The starting design is a 122-residue nanobody (VHH) modelled against a stress-response A/B barrel domain-containing protein from leotiomyceta. Its CDR1, CDR2 and framework rest on a helical face of the target, while CDR3 reaches over to pair with a β-strand. All structures described here, and every gain, loss or absence of change, are computational estimates rather than measurements.

Target sequence: MAIYHIVLFKLKPGVTQTQISTLRTAGAALVGRIPGLRSFKLGPPLASTAFLAQGWELGVHTVFDNEETLLGYVGHEAHKEFQRLREPMTTEILAFDMEFDE

Starting nanobody sequence: QVQLQESGGGLVQAGGSLRLSCAASGNLSNLLFMGWYRQAPGKERELVAGITRKGRTNYADSVKGRFTISRDNAKNTVYLQMNSLKPEDTAVYYCAVVMARFGPFNEMKAYWGQGTQVTVSS

Here is the predicted structure of the unmutated complex.
């Protein structure tokens, strides 16, 4: 069962588009470094429906081969590097993981 | 809040075996995954083997067929049986747990032991 690992963030005041772009680039670079990570996308809510987002300002969508590769990713050094960039930018996190058949 | 007690490292000749153990204690209600990572000098810390609550395992390609992870759920202890050891397995081996966290940060977080040295001589 493949996993969508979806994470939403609320941002600290003053986070810039340059900081967001840096974070997006760092996240994209994880694909190919972390076993079982198939895809990493990061972006804001769609402008036309952003009023539905309940204050969530940034999202990450990742795809993993299975649960065990998702859980192994949490401890991976490359993921820790990403977290060091992300942690000073964010005030709240909501994670939502879903299984699906391919 | 979570404490990890590692044991079993040491010096061994190539072709030999070692068994690492890691006991987790503290508040473990949100434990999702236990495993072993390793870091050789000048290299990134990499996953060696891990096991989920349901017993599903994840192995690095470099250790498949030689290393086996197992867990004693009653003791919250994981074991890494390392067979057919090679000099390139020389590293500090870190036990880790992945825990769910709640609050403003609803996420998964890794917590680490102090590490145990494994040295494989040729």
């Amino acid at each position: 069962m493949a996993i969508y690992h979806i994470v939403l963030f609320k941002l600290k005041p003053g986070v810039t588009q340059t900081q967001i772009s840096t974070l997006r680039t760092a996240g994209a670079a994880l694909v190919g470094r972390i076993p079982g990570l198939r895809s990493f996308k990061l972006g804001p809510p769609l402008a036309s429906t952003a009023f539905l987002a309940q204050g969530w300002e940034l999202g990450v969508h990742t795809v993993f081969d299975n649960e065990e590769t998702l859980l192994g990713y949490v401890g991976h050094e490359a993921h820790k590097e990403f977290q060091r960039l992300r942690e000073p930018m964010t005030t709240e996190i909501l994670a939502f993981d879903m299984e699906f058949d391919e | 809040q979570v404490q990890l007690q590692e044991s079993g490292g040491g010096l061994v000749q190539a072709g030999g075996s070692l068994r690492l153990s890691c006991a987790a204690s503290g508040n473990l209600s949100n434990l999702l995954f236990m495993g072993w990572y390793r870091q050789a000098p000048g290299k990134e810390r990499e996953l060696v083997a891990g096991i989920t609550r349901k017993g599903r395992t994840n192995y690095a390609d470099s250790v498949k067929g030689r290393f086996t992870i197992s867990r004693d759920n009653a003791k919250n202890t994981v074991y890494l049986q390392m067979n057919s050891l090679k000099p390139e397995d020389t590293a500090v081996y870190y036990c880790a747990v992945v825990m769910a966290r709640f609050g403003p940060f609803n996420e998964m977080k890794a917590y680490w032991g102090q590490g145990t040295q494994v040295t494989v001589s040729s």

Residues are numbered sequentially along each chain, not by an antibody scheme. Binder Leu32, Phe33 and Thr52 gather around target Leu71, and binder Val98, Met108 and Ala110 around target Val74. Binder Tyr37 and Asn58 hydrogen-bond to the target backbone at Gly72 and Glu68, respectively. In CDR3, the main chain of Pro104 and Asn106 pairs with the target strand at Ile93 and Ala95. Each variant carries replacements in the binder and is compared with the baseline, the best design up to that point.

The variant p.Phe33Tyr/p.Pro104Arg gives a predicted gain. In CDR1, Tyr33 keeps the ring's packing against target Leu71 and Gly72 and also reaches Glu68. Arg104 preserves the main-chain hydrogen bond to target Ile93, although the side chain of binder Asn106 loses its bond to that residue. Wider coverage of the helix may help, but neither replacement can be credited alone. Both enter the baseline.

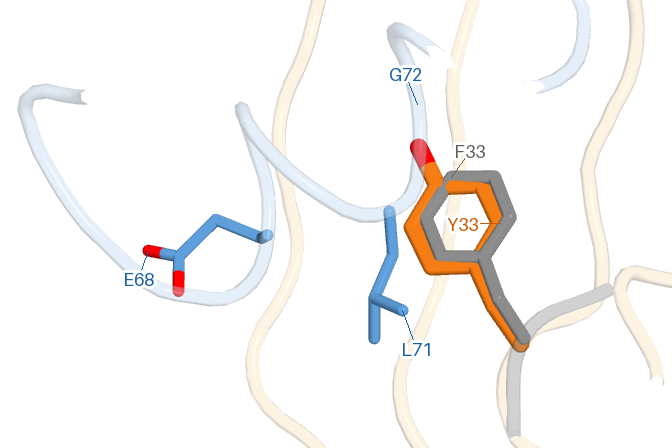
The p.Phe33Tyr site, with the old side chain in gray, the new one in orange, and target Glu68, Leu71 and Gly72 in blue. Throughout, dashed lines are the polar contacts of just the one model drawn; only those that persist from model to model count as bonds in the text.

With p.Asn106Leu, the modelled interface deteriorates sharply. In the baseline, this CDR3 asparagine only grazes target Ile93 and Ala95, yet with leucine the nanobody can no longer be placed reliably. Such light contact does not explain the loss; the small polar side chain may help shape the loop beside the strand. Asn106 is retained.

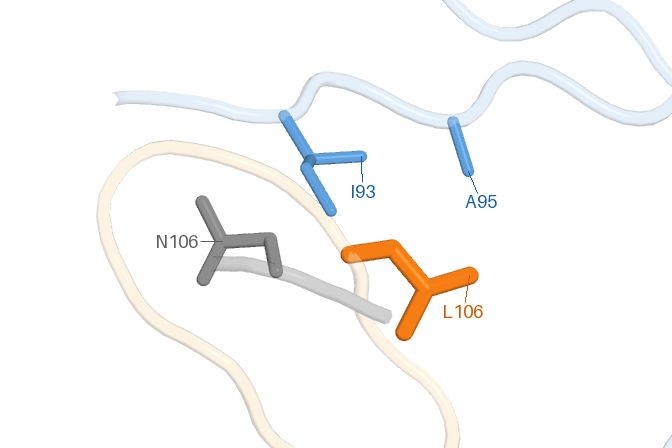
The p.Asn106Leu variant laid onto the earlier design's pose, beside target Ile93 and Ala95.

The pair p.Phe105His/p.Met108Leu is predicted to be tolerated, with little net change. Phe105 lies against target Thr90, Thr91 and Ile93, whereas histidine meets Glu92 and Ile93. Further along CDR3, Leu108 keeps methionine's contact with target Val74 but not with Leu70. A salt bridge appears between binder Arg56 and target Glu68, perhaps offsetting the reduced packing. The baseline is unchanged.

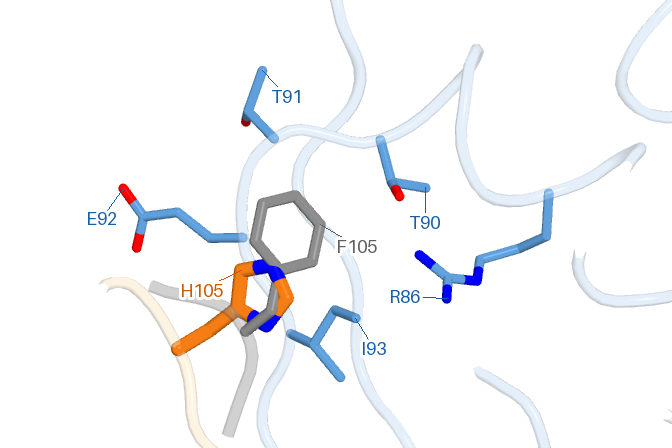
The p.Phe105His site with target Arg86, Thr90, Thr91, Glu92 and Ile93.

Combining p.Leu32Gly/p.Asn106Ile produces a large predicted loss and is not carried forward. No dependable binding arrangement emerges. Glycine removes the CDR1 side chain that touched target Leu71, while isoleucine puts a branched hydrophobic group beside the target strand. The result echoes that for leucine at binder position 106, although either replacement could be responsible here.

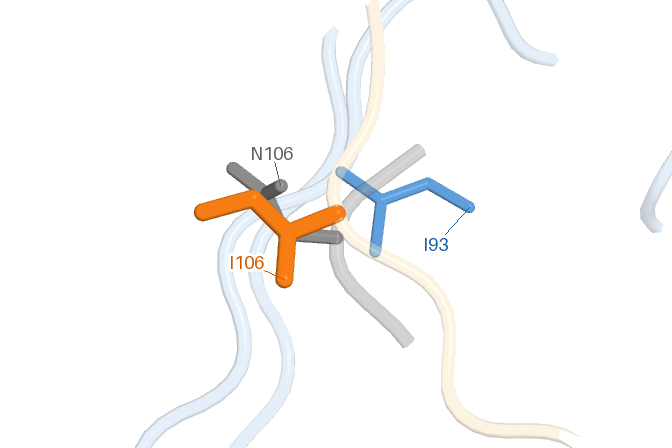
The p.Asn106Ile site beside target Ile93.

The variant p.Tyr33Arg/p.Asn58Ser is strongly disfavored by the calculation, and its position on the target is uncertain. It removes both the ring lying over target Glu68, Leu71 and Gly72 and the CDR2 amide bonded to the Glu68 backbone. Serine may be too short to make that bond, but this pair cannot separate the two effects. The baseline stands.

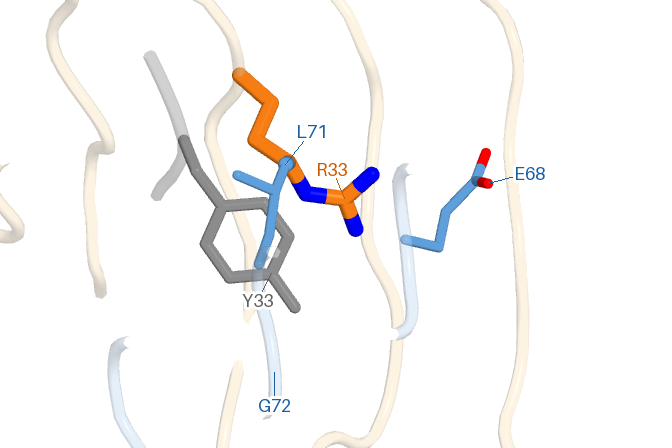
The p.Tyr33Arg site with target Glu68, Leu71 and Gly72.

With p.Asn58His/p.Met99Val, the modelled interface improves. His58 keeps the hydrogen bond and packing at target Glu68 and extends to Thr69, plausibly because its ring offers more surface while remaining polar. CDR3 position 99 has no persistent target contact before or after, though an indirect contribution is possible. Elsewhere, binder Tyr37, Arg45 and Leu47 gain contacts with target His76, Glu77 and Pro35, respectively, while binder Tyr33, Glu44 and Met108 lose theirs with target Glu68, Glu77 and Leu70. Both replacements join the baseline.

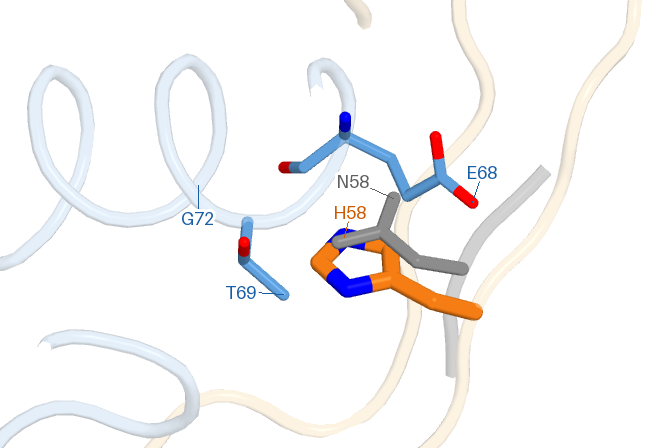
The p.Asn58His site with target Glu68, Thr69 and Gly72.

On its own, p.Tyr33Arg comes out far behind in the prediction. Tyrosine covers target Leu71 and Gly72, whereas arginine leaves no reliable model of the complex. A flexible, charged side chain probably suits this nonpolar patch poorly, even with target Glu68 nearby. This replacement could also account for the earlier loss alongside serine at binder position 58. Tyr33 stays.

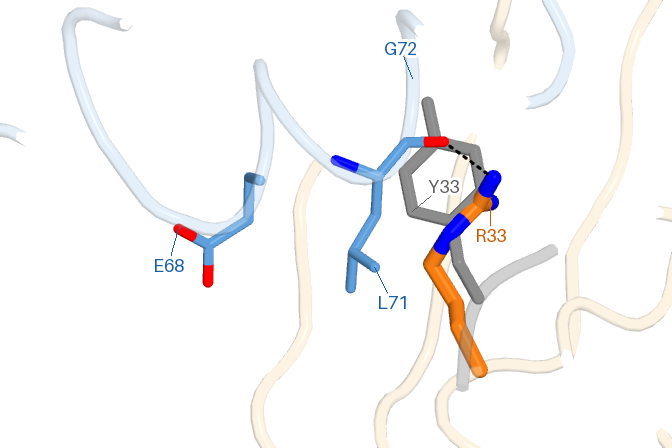
Target Glu68, Leu71 and Gly72 around the p.Tyr33Arg replacement.

The pair p.Tyr33Ile/p.Met108Ser is predicted to be severely damaging and is set aside. The nanobody has no well-defined placement once the ring on target Leu71 and Gly72 and the methionine on target Val74 are both replaced. Isoleucine lacks a flat face and serine offers little nonpolar surface, so packing may suffer at either site.

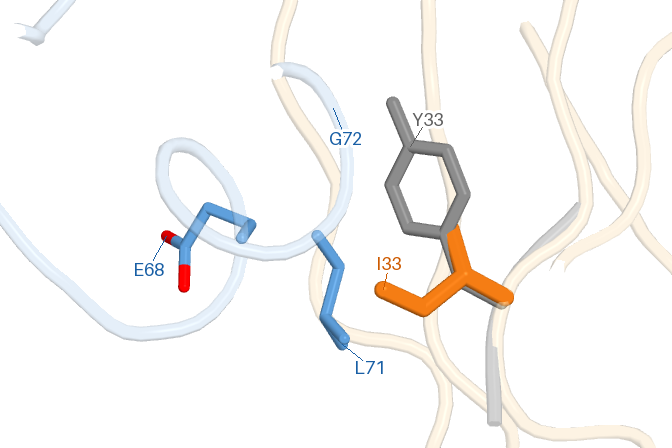
The p.Tyr33Ile site, with the variant laid onto the earlier design's pose, near target Glu68, Leu71 and Gly72.

The replacement p.Arg56Pro leaves the prediction essentially level. In this baseline the CDR2 arginine makes only glancing contact with target Glu68, and proline does likewise. That so different a residue is accepted suggests that the positive charge contributes little here. The baseline keeps Arg56.

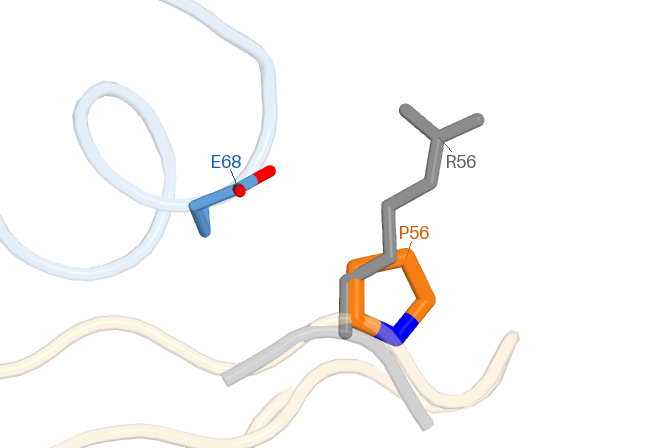
The p.Arg56Pro site beside target Glu68.

For p.Asn30Gly/p.His58Asn, the calculation returns a large loss. CDR1 position 30 has no lasting target contact in either form. Asn58 still bonds to the backbone of target Glu68 but gives up Thr69. Binder Leu47 leaves target Pro35, and binder Trp112 loses its hydrogen bond to target Gly75 and its packing on Lys80. Binder Tyr33 regains target Glu68, while binder Glu44 approaches the like-charged target Glu81. Histidine may help seat the framework, although added flexibility from glycine could also matter. Neither replacement is kept.

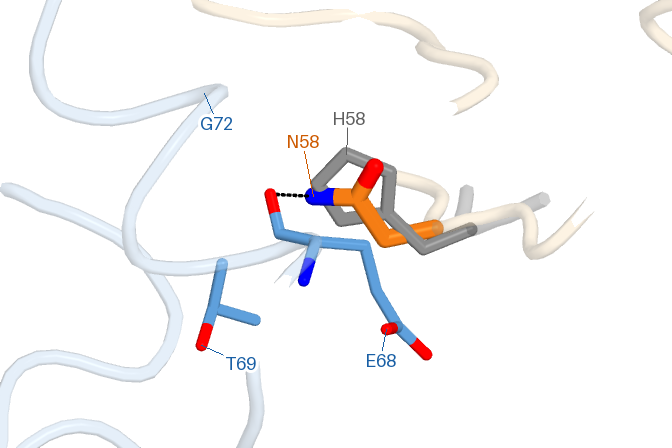
The p.His58Asn site with target Glu68, Thr69 and Gly72.

The variant p.Tyr33Phe/p.Phe105Trp falls far behind the baseline in the prediction and is dropped. Both new rings keep the same target partners: Leu71 and Gly72 for position 33, and Thr91, Glu92 and Ile93 for position 105. The losses lie elsewhere, in the hydrogen bond from binder His58 to target Glu68 and the contact of binder Leu47 with target Pro35. Local contacts do not explain the outcome; the missing hydroxyl or the bulkier indole may subtly shift the nanobody.

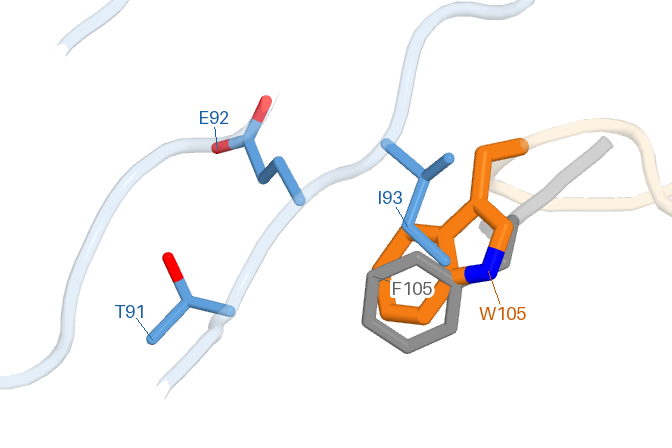
The p.Phe105Trp site with target Thr91, Glu92 and Ile93.

Introducing p.Arg56His/p.His58Tyr is heavily disfavored by the calculation, which finds no convincing docked arrangement. Because binder position 56 accepts proline, position 58 is the likelier cause, though it is not isolated. Tyrosine may be too long to reproduce histidine's fit against target Glu68 and Thr69. The baseline is retained.

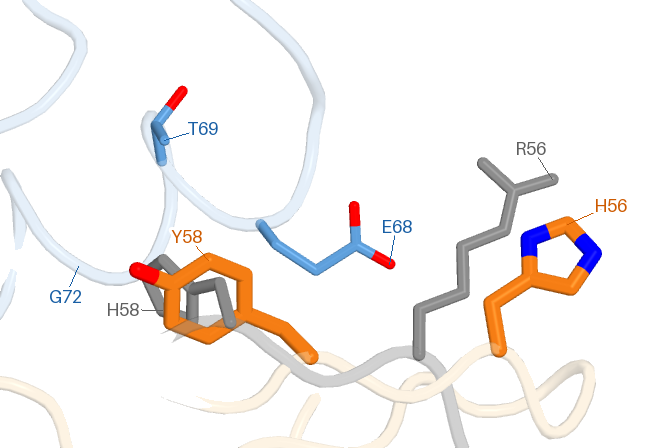
The p.Arg56His/p.His58Tyr sites with target Glu68, Thr69 and Gly72.

The single replacement p.Phe105Leu is predicted to be roughly neutral. Leucine maintains packing against target Glu92 and Ile93 while losing Thr91. An aromatic ring therefore seems dispensable at this CDR3 position, where a smaller side chain can still cover Ile93. Phe105 remains in the baseline.

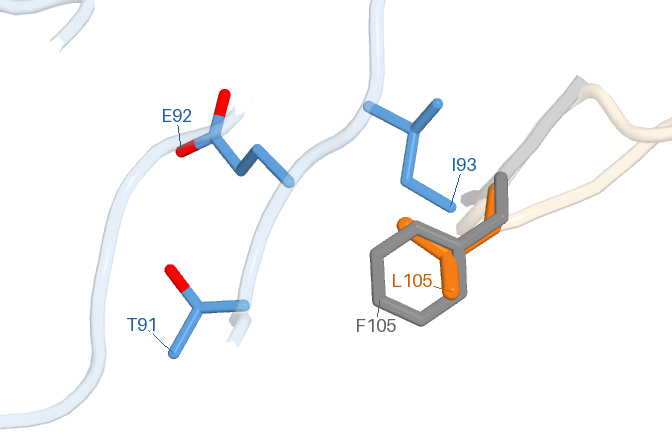
The p.Phe105Leu site with target Thr91, Glu92 and Ile93.

With p.Tyr33Phe/p.His58Asn, which restores two starting residues, the modelled interface deteriorates markedly. Phe33 still rests on target Leu71 and Gly72, but Asn58 touches target Glu68 without the backbone hydrogen bond and no longer reaches Thr69. Binder Leu47 and Trp112 also disengage from target Pro35 and Lys80, respectively. This supports keeping Tyr33 and His58 together, as the baseline does, without showing how much each contributes.

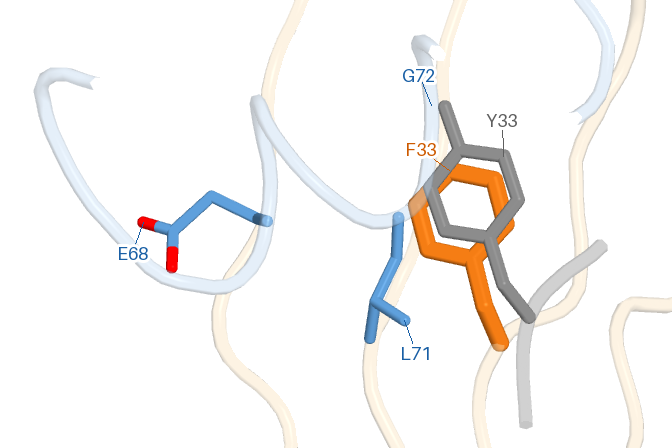
The p.Tyr33Phe site with target Glu68, Leu71 and Gly72.

The replacement p.Glu107Asp comes out ahead in the prediction. The baseline glutamate only brushes target Ile93, whereas aspartate packs against it, and binder Arg104 and Asn106 regain main-chain hydrogen bonds to the same residue. Since the charge is conserved, the shorter side chain probably lets CDR3 settle against the strand. The gain comes despite binder Arg101 nearing target Arg86, and despite binder Leu47, His58 and Phe105 losing contact with target Pro35, Thr69 and Glu92, respectively. Asp107 enters the baseline.

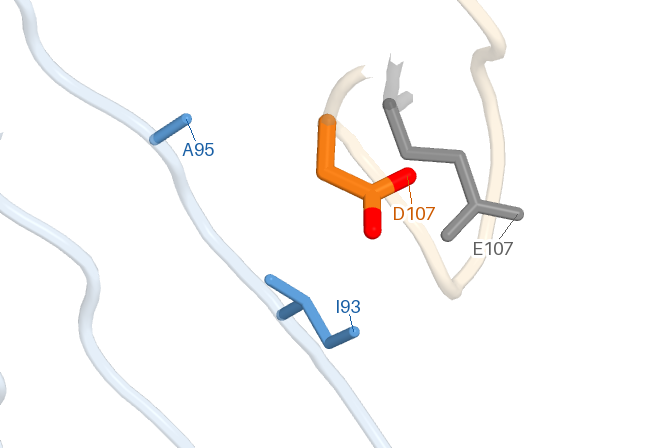
The p.Glu107Asp site with target Ile93 and Ala95.

The pair p.Tyr33Thr/p.Arg56His brings a steep predicted loss, with no trustworthy placement of the nanobody. Threonine is probably too small to replace the ring over target Leu71 and Gly72. In this baseline Arg56 forms a salt bridge with target Glu68, which a largely neutral histidine would be unlikely to sustain. Either change may contribute, and neither is adopted.

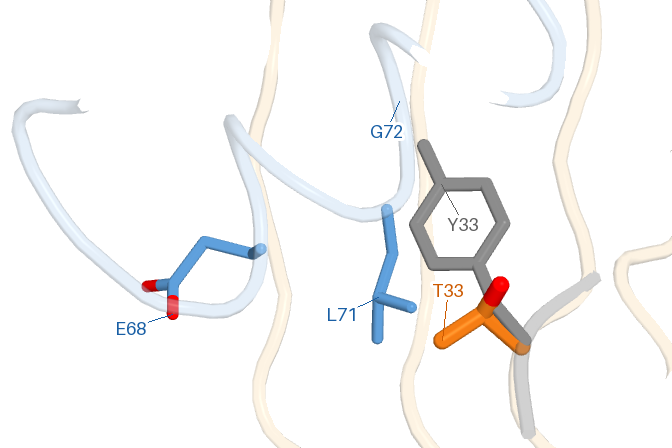
The p.Tyr33Thr site, with the variant laid onto the earlier design's pose, near target Glu68, Leu71 and Gly72.

The variant p.Tyr33Leu/p.Phe105Tyr is predicted to be highly damaging, and its binding geometry is unresolved. Leucine keeps a hydrophobic group for target Leu71 and Gly72 but lacks the ring, while Tyr105 adds a hydroxyl where phenylalanine met target Thr91 and Ile93. The outcome matches that of every other nonaromatic residue tried at binder position 33, although Tyr105 may share the responsibility. The baseline holds.

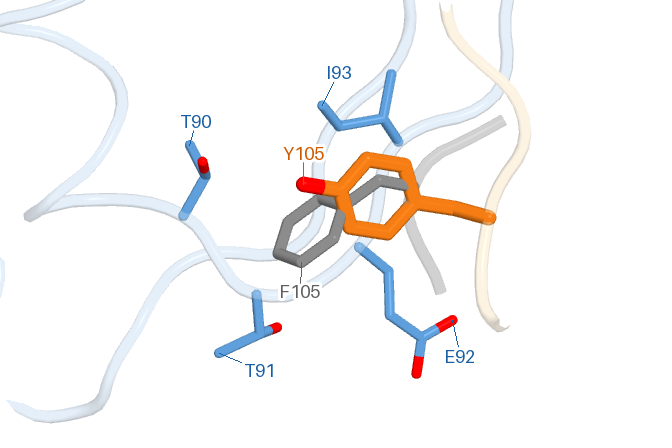
The p.Phe105Tyr site with target Thr90, Thr91, Glu92 and Ile93.

The best design overall carries p.Phe33Tyr/p.Asn58His/p.Met99Val/p.Pro104Arg/p.Glu107Asp. It comes out far ahead of the starting design in the prediction, and its interface is modelled with confidence.

Final nanobody sequence: QVQLQESGGGLVQAGGSLRLSCAASGNLSNLLYMGWYRQAPGKERELVAGITRKGRTHYADSVKGRFTISRDNAKNTVYLQMNSLKPEDTAVYYCAVVVARFGRFNDMKAYWGQGTQVTVSS

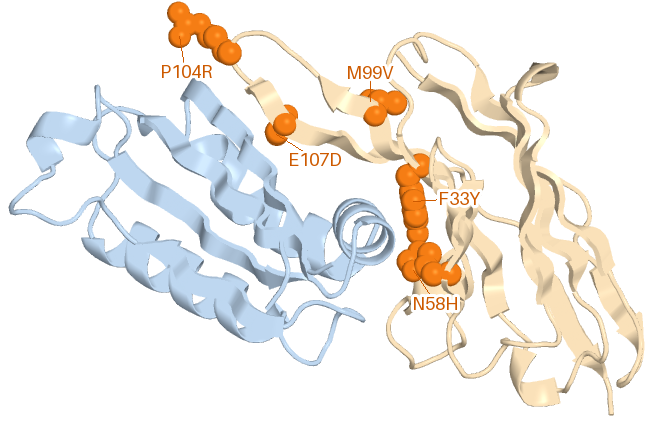
The whole final complex, with the target in pale blue, the binder in pale orange and the side chains that differ from the start as orange spheres.

The predictions favor a binder that covers the target's helical face and pairs with its strand at once. On the helix, they favor an aromatic ring at binder position 33, preferably tyrosine, over target Leu71 and Gly72, together with histidine at position 58 bonded to the backbone of target Glu68. Around these, the model places binder Leu32 on target Leu71, binder Val98, Met108 and Ala110 on target Val74, and framework Tyr37 and Trp112 in hydrogen bonds with the target backbone, though none of these is tested alone. Along target Ile93 to Ala95, the preference is for main-chain pairing with short polar residues, binder Asn106 and Asp107. Binder position 105 accepts phenylalanine or leucine, and histidine in the pair tested, while position 56 tolerates proline where arginine is only loosely engaged.

The calculations most directly disfavor arginine at binder position 33 and leucine at 106. On the weaker evidence of paired replacements, they also argue against other nonaromatic residues at 33, isoleucine at 106, giving up histidine at 58, and side chains larger than phenylalanine at 105.